# Fitting a helical minibinder to a YdhG-like domain

The target is a YdhG-like domain-containing protein from a Gracilibacteria bacterium.

Target sequence: MQTPQTIQDYISQFPQDIQIILENIKKLISETNPQLTQSINYGIPTFKHKGKNFVHFGAFKDHIGFFPGPKTIEKFKSDLQDFKISKGTIQFSLDKKIPYDLIQKIVDYKNKEEAK

The binder is a 74-residue minibinder with three helices.

Starting sequence: SEEALLELLKEAARAMSEDELKEMLASGGDIKEINYRIEFAEDMVNTFKDNPVPREHFQISLNVYRLKKERLLQ

Predicted structure:
Amino acid sequence: MQTPQTIQDYISQFPQDIQIILENIKKLISETNPQLTQSINYGIPTFKHKGKNFVHFGAFKDHIGFFPGPKTIEKFKSDLQDFKISKGTIQFSLDKKIPYDLIQKIVDYKNKEEAK
Amino acid sequence: SEEALLELLKEAARAMSEDELKEMLASGGDIKEINYRIEFAEDMVNTFKDNPVPREHFQISLNVYRLKKERLLQ
């Protein structure tokens, strides 16, 4: 599989229902801060702030993976009790509603912390 | 060994963006940070076990940080 060049190229390879989810996530991150730029790093969709990785996300067989960084995950641990998490990853099962409000809260927090 | 590190960095330069490589080279200055980086990379390799492109990226990162740790502890 060829490494996608843009987030749009990445998204276009998935079924339409997955594309809609990924586009929604891309949109909410983009709208949080116009200074965020889009990239592909590690072969997955990435937003950067001032040249540094801000968040990553991607589609997996049975979930969406969201990668806001270990410090952010630790901060939100109490809000993430119903989700599978690891040190760097939050999993949002495709069998359930994608919690866009929670994703927005996490992105807002990280944006505020990196603005300092 | 230094030679092993140089070979890993050559692989990284081919497989990673310039920004990723710069971050990897700048990171891991102390044992606490390097252990954090190792644990993160291990998690990401497992997360992407069925996705060869990101898995390869994080495996290279993991290998580099493990070698940096070895050198730091000598």

The site on the target combines aromatic and hydrophobic side chains (Y42, I44, F60 and F67), a polar loop running from S86 to T89, and a helix carrying P70, K71 and E74. Every structure and binding outcome here is computed, and none has been measured.

Each variant is built on the current lead, the best design so far, and compared with it. The first lead is the starting design, which has no reliably predicted position on the target.

## The binder's helices and connecting loop

Problem: What is the verdict on E39R+M44F?

Solution: Predicted to be detrimental. On binder helix 2, one mutation reverses a charge and the other replaces a flexible side chain with a bulky ring. Neither design docks convincingly, so contacts cannot explain the drop.

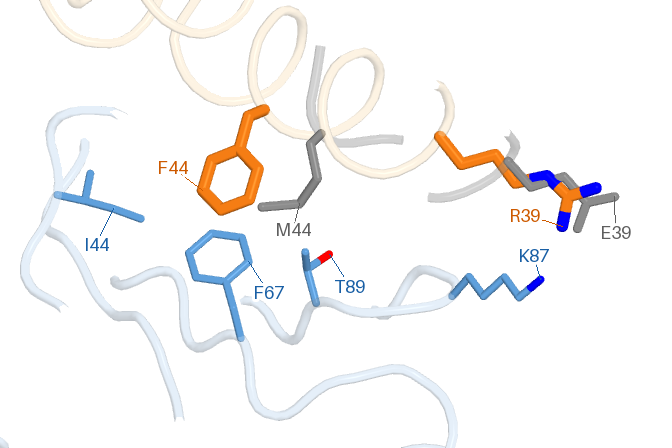
E39R+M44F near target I44, F67, K87 and T89, with old side chains in gray, new ones in orange and target residues in blue. Each close-up shows one of several predicted models, with close polar atoms joined by dashes; the discussion ignores those that don't recur across predictions.

Problem: Keep, cut or indifferent on Y36N+E39A?

Solution: Cut; predicted binding worsens. Helix 2 gives up an aromatic ring and a negative charge for smaller side chains, and the binder's placement remains uncertain.

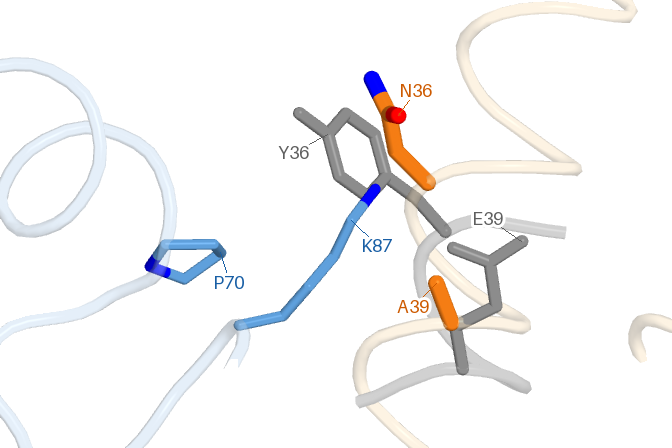
Y36N+E39A with target P70 and K87.

Problem: Should P54S+F58Y go forward?

Solution: No; it seems to undermine modelled binding. Helix 3 trades a rigid proline for serine and adds a hydroxyl to a ring, with no dependable complex to show why that hurts.

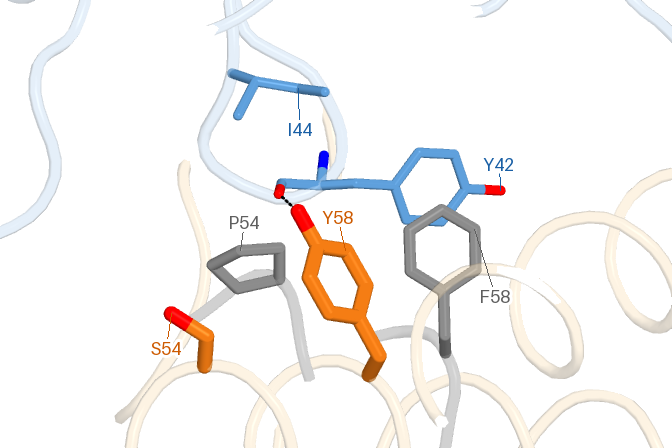
P54S+F58Y beside target Y42 and I44.

Problem: Might S17A+T47N bind the target more poorly?

Solution: Yes, poorer binding is expected. Helix 1 loses a hydroxyl, and a branched threonine on helix 2 becomes an amide. The interface is still unresolved.

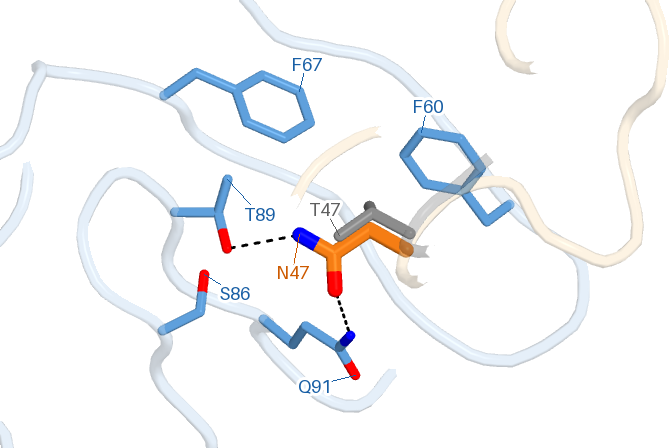
T47N among target F60, F67, S86, T89 and Q91.

Problem: Which way, if any, does D19Q+E23K move binding?

Solution: Downward: predicted binding deteriorates. Helix 1 and the following loop shift toward positive charge without giving the binder a definite position. The starting design remains the current lead.

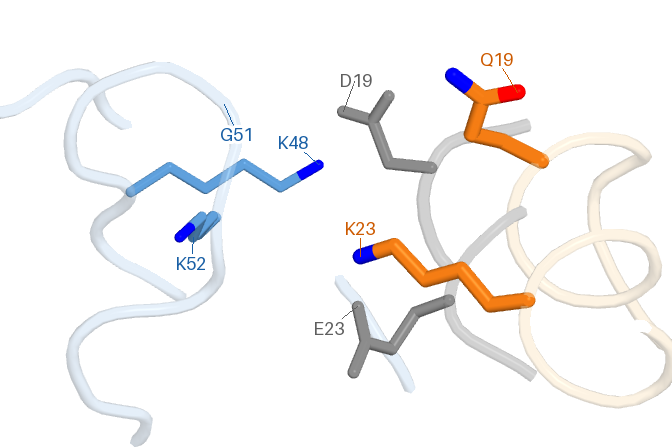
D19Q+E23K near target K48, G51 and K52.

Problem: What is the verdict on S27E+H57L?

Solution: Strongly beneficial in the prediction. The binder now docks in a well-defined way, with L57 on helix 3 resting against target Y42, while E27 in the loop makes no lasting contact. Leucine plausibly offers that ring a better hydrophobic partner than histidine does, though neither mutation is tested alone. Both enter the current lead.

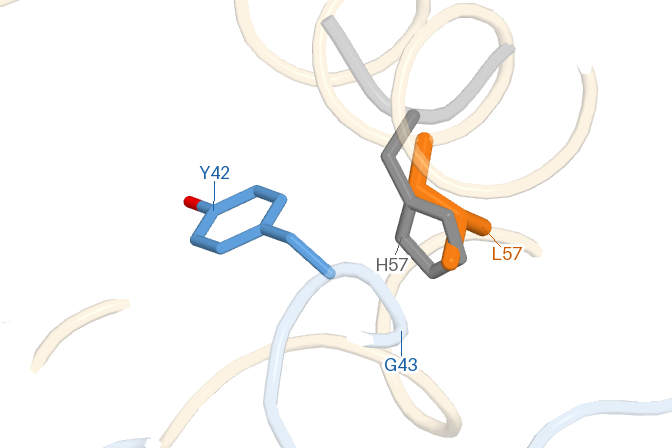
H57L beside target Y42 and G43.

Problem: Keep, cut or indifferent on E20N+E39K?

Solution: Cut; computed binding worsens sharply. In the current lead, E20 on helix 1 hydrogen bonds to target Y42 and N53, and E39 forms a salt bridge with target K87. The variant no longer docks reliably. The shorter asparagine may miss its partners, or the new lysine may repel target K87.

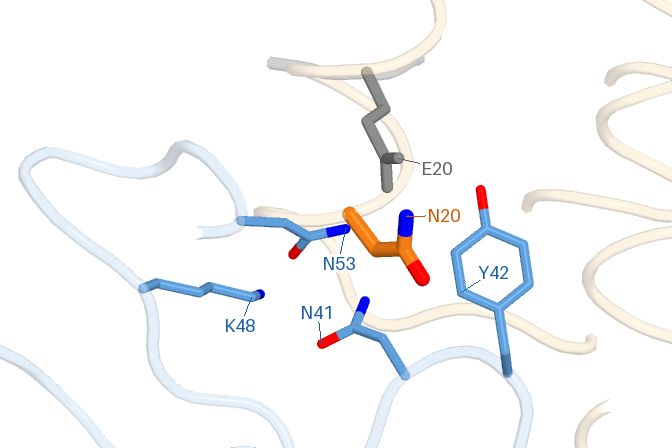
E20N overlaid on the earlier design's pose, with target N41, Y42, K48 and N53.

Problem: Should L25K go forward?

Solution: Yes; it seems to boost predicted binding, and it joins the current lead. Neither side chain at this loop position holds a contact with the target, so the effect is probably indirect. Elsewhere, binder S61 gains a hydrogen bond to target Y42, while the backbone of binder A15 loses one to target N41.

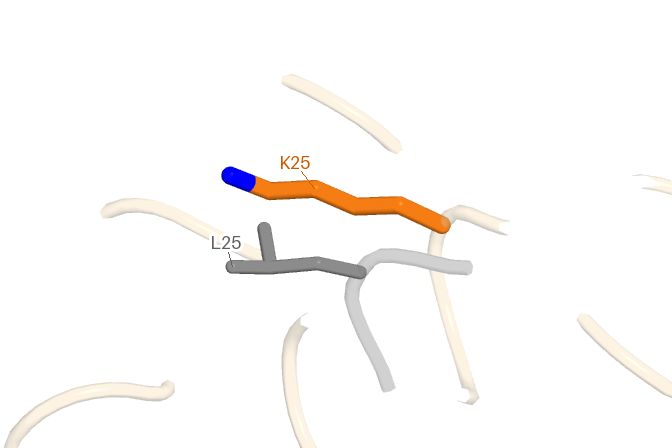
L25K, with no target residue close enough to draw.

## Around the target's aromatic residues and helix

Problem: Might A15Y+Y36Q bind more poorly?

Solution: Yes, weaker binding is expected. On helix 1, A15 lies against target Y42, whereas the tyrosine meets target M1. On helix 2, Y36 covers target P70 and K71, but glutamine only grazes the lysine. Binder F40 also loses target F67 and G69. New contacts, including a salt bridge from binder D19 to target K48, apparently do not make up for the looser helix 2.

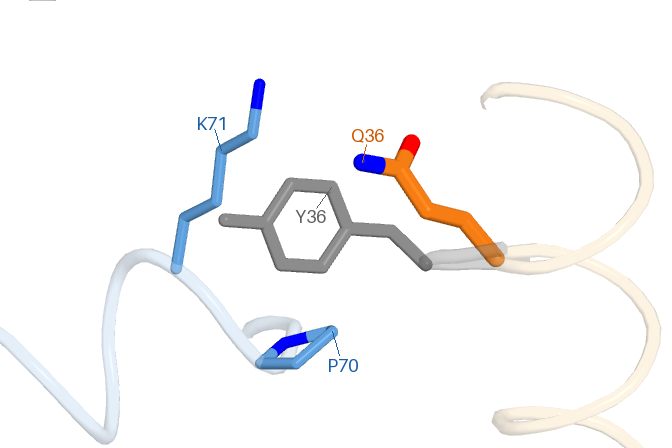
Y36Q with target P70 and K71.

Problem: Which way, if any, does E39R+L57I move binding?

Solution: Steeply downward, by prediction. The mutations alter both the salt bridge to target K87 and the packing against target Y42, and the binder loses its defined position. Arginine may repel the lysine, and isoleucine's branch near the backbone may fit the ring less well.

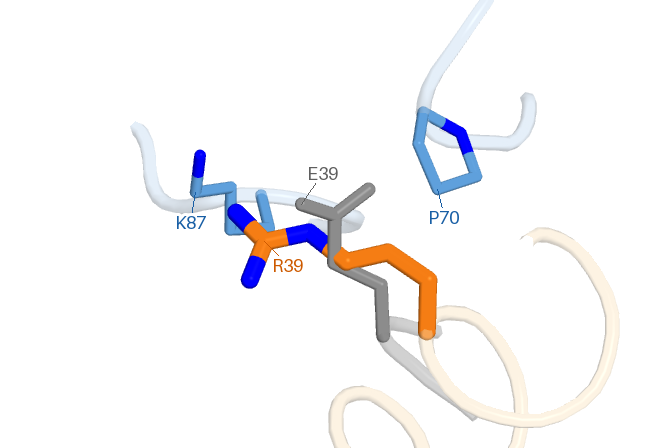
E39R overlaid on the earlier design's pose, with target P70 and K87.

Problem: What is the verdict on A15L+F48L?

Solution: Detrimental, as modelled. F48 on helix 2 spans target I44, F60 and F67, while the smaller leucine keeps only F60. Binder position 15 trades packing on target Y42 for a backbone hydrogen bond to target T3. The binder shifts, and its Y36 and F40 shed contacts. The hydrophobic patch may need a full ring, although A15L could also be responsible.

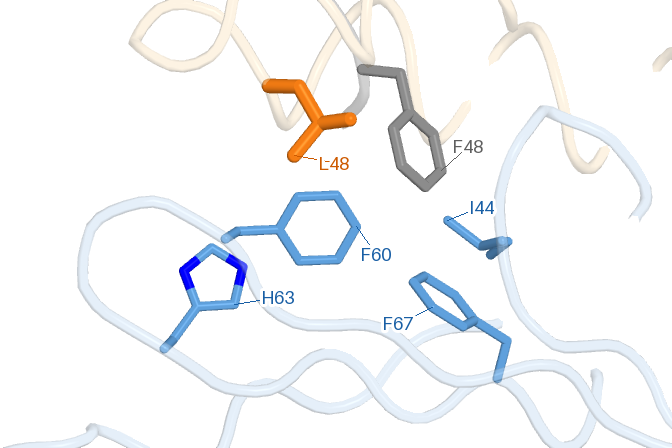
F48L among target I44, F60, H63 and F67.

Problem: Keep, cut or indifferent on M16Y?

Solution: Cut; predicted binding worsens. M16 on helix 1 has no persistent contact at this stage, and tyrosine does reach target Y42. However, binder F40, M44 and F58 lose their packing on target F67, G88 and I44, respectively. The local gain seems to cost more across the rest of the interface.

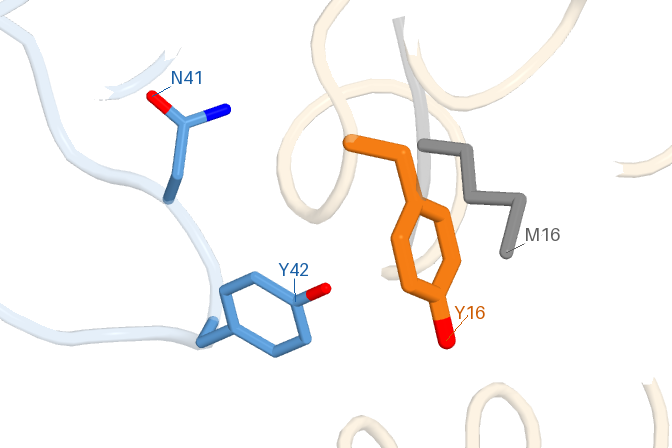
M16Y beside target N41 and Y42.

Problem: Should Y36W+V53M go forward?

Solution: No; it seems to undermine computed binding severely. In the current lead, Y36 sits against target P70 and K71, and V53 on helix 3 just brushes target T3, Y42 and G43. Both replacements are larger, so crowding is possible, but the variant's placement is too uncertain to tell.

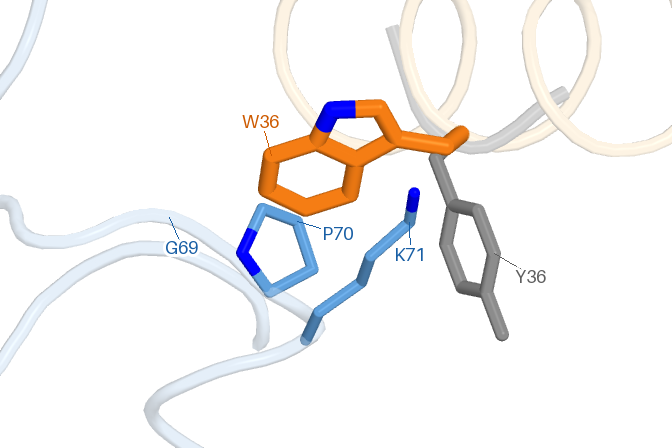
Y36W overlaid on the earlier design's pose, with target G69, P70 and K71.

## The hydrogen bonds and their surroundings

Problem: Might T47D+F48I bind more poorly?

Solution: Yes, much poorer binding is expected. T47 on helix 2 both packs against target F60 and F67 and hydrogen bonds to target T89. Aspartate only skims target S86, T89 and Q91, while I48 retains just target F60, and the binder shifts. A charge probably sits badly at this hydrophobic edge, though losing the neighbouring ring may matter as much.

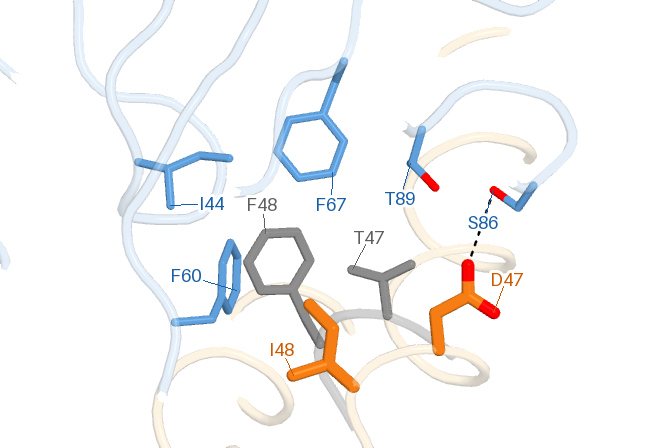
T47D+F48I with target I44, F60, F67, S86 and T89.

Problem: Which way, if any, does S61R move binding?

Solution: Downward: predicted binding deteriorates greatly. S61 on helix 3 hydrogen bonds to target Y42, and this mutation alone leaves the binder without a reliable placement. There is probably too little room for a long, charged side chain.

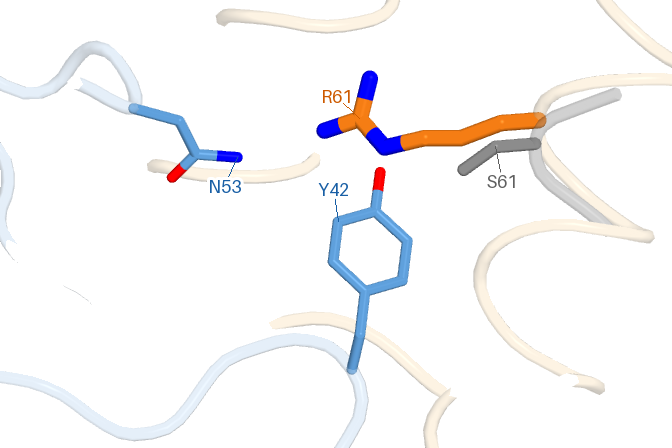
S61R overlaid on the earlier design's pose, with target Y42 and N53.

Problem: What is the verdict on D43N+S61A?

Solution: Predicted to be highly detrimental. D43 on helix 2 hydrogen bonds to target S86 and T89 and to the backbone of target G88 and T89. Asparagine removes the charge and swaps an accepting oxygen for a donor group, while alanine removes the hydroxyl that bonds to target Y42. Either could explain why docking becomes uncertain.

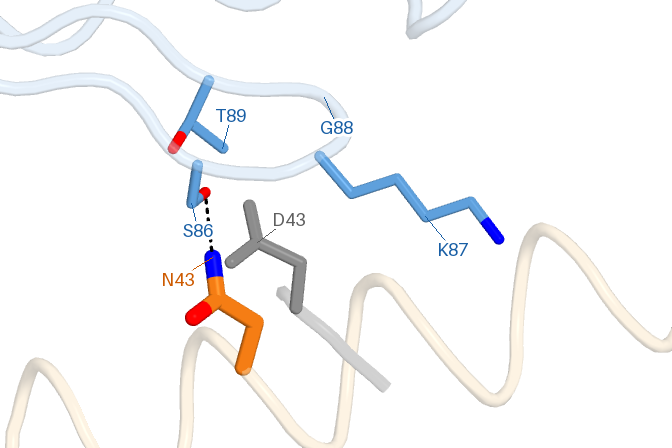
D43N at target S86, K87, G88 and T89.

Problem: Keep, cut or indifferent on D43T?

Solution: Cut; modelled binding is far worse. Threonine makes only glancing contact with target S86, K87 and T89, and the aspartate's hydrogen bonds vanish. Binder Y36 and F40 lose packing too. With position 43 isolated, the likely lesson is that this loop needs a carboxylate's reach and ability to accept hydrogen bonds.

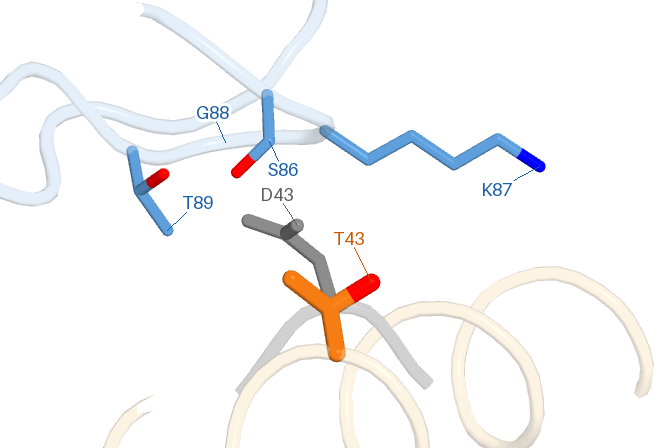
D43T at target S86, K87, G88 and T89.

Problem: Should S17A+E23D go forward?

Solution: Yes; it seems to boost predicted binding, and both mutations join the current lead. S17 on helix 1 only grazes target G51, and neither A17 nor either acid at loop position 23 holds a contact, so local packing does not explain the gain.

Elsewhere, binder L9 meets target T3 and binder Y36 gains a hydrogen bond to target E74. Binder E39 loses its salt bridge to target K87 and ends up near the like-charged target E74, so that bridge appears dispensable. S17A also appears in a losing variant with T47N, a reminder that a pair's outcome cannot be assigned to one member.

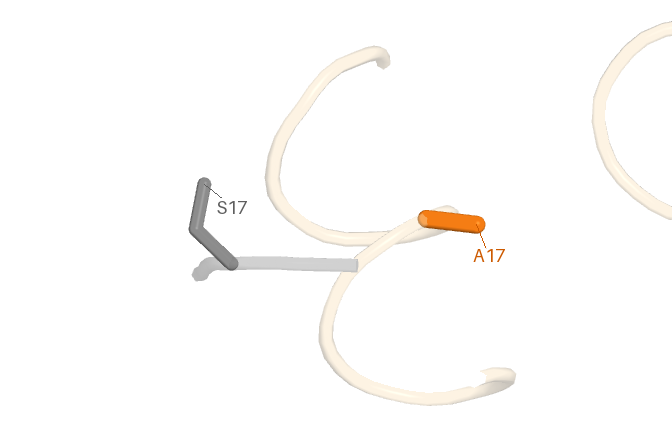
S17A with the old binder overlaid on the new pose and no target residue close enough to draw.

Problem: Might E39D+F40M bind more poorly?

Solution: Yes, far poorer binding is expected. On helix 2, D39 restores the salt bridge to target K87. M40 keeps the phenylalanine's contacts with target G69, P70 and G88 but loses target H56 and F67. Binder Y36 also loses its hydrogen bond to target E74, and binder D43 some packing on the loop. The missing ring plausibly outweighs the recovered bridge, though the mutations are not separated.

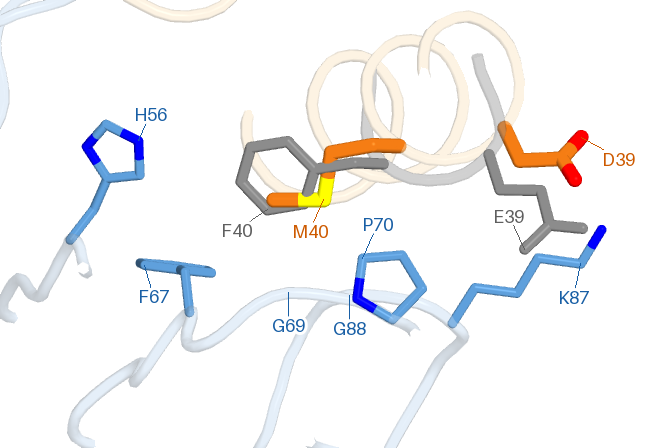
E39D+F40M with target H56, F67, G69, P70, K87 and G88.

## The whole interface

The best design overall carries S17A+E23D+L25K+S27E+H57L. It is predicted to bind far better than the start, with a confidently modelled interface. Of its new residues, only L57 makes steady contact with the target.

Final sequence: SEEALLELLKEAARAMAEDELKDMKAEGGDIKEINYRIEFAEDMVNTFKDNPVPRELFQISLNVYRLKKERLLQ

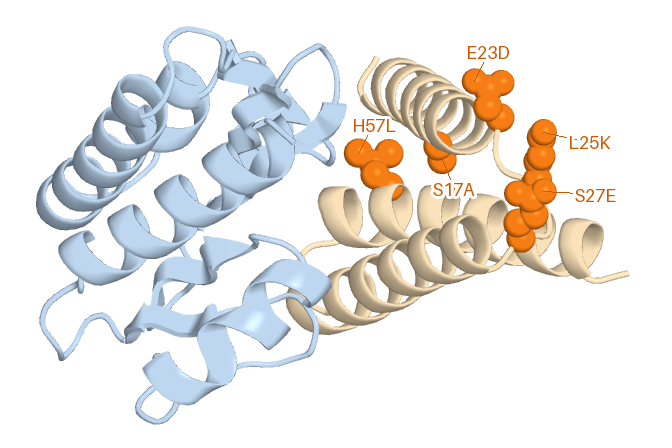
The final complex, with the target in pale blue, the binder in pale orange and side chains that differ from the start as orange spheres.

The predictions favor a binder whose helix 2 carries the centre of the interface. Aspartate at 43, backed by a single-mutation comparison, hydrogen bonds into the target's S86 to T89 loop. Paired mutations suggest keeping phenylalanines at 40 and 48 around target F67, threonine at 47 where hydrophobic and polar surfaces meet, and tyrosine at 36 against target K71 and E74. Binder M44 adds packing, and binder E33 forms a salt bridge with target K71.

Around target Y42, the favored arrangement is leucine at 57 and a small, hydrogen-bonding serine at 61, accompanied by binder F58 and M16. Binder L5 and L9 rest against target T3.

The predictions argue against replacing the aspartate at 43, or putting arginine at 61 or tyrosine at 16. More tentatively, they disfavor shrinking the aromatic residues of helix 2, a negative charge at 47 and a positive charge at 39. They favor preserving the central packing and hydrogen bonds over adding contacts at the edge.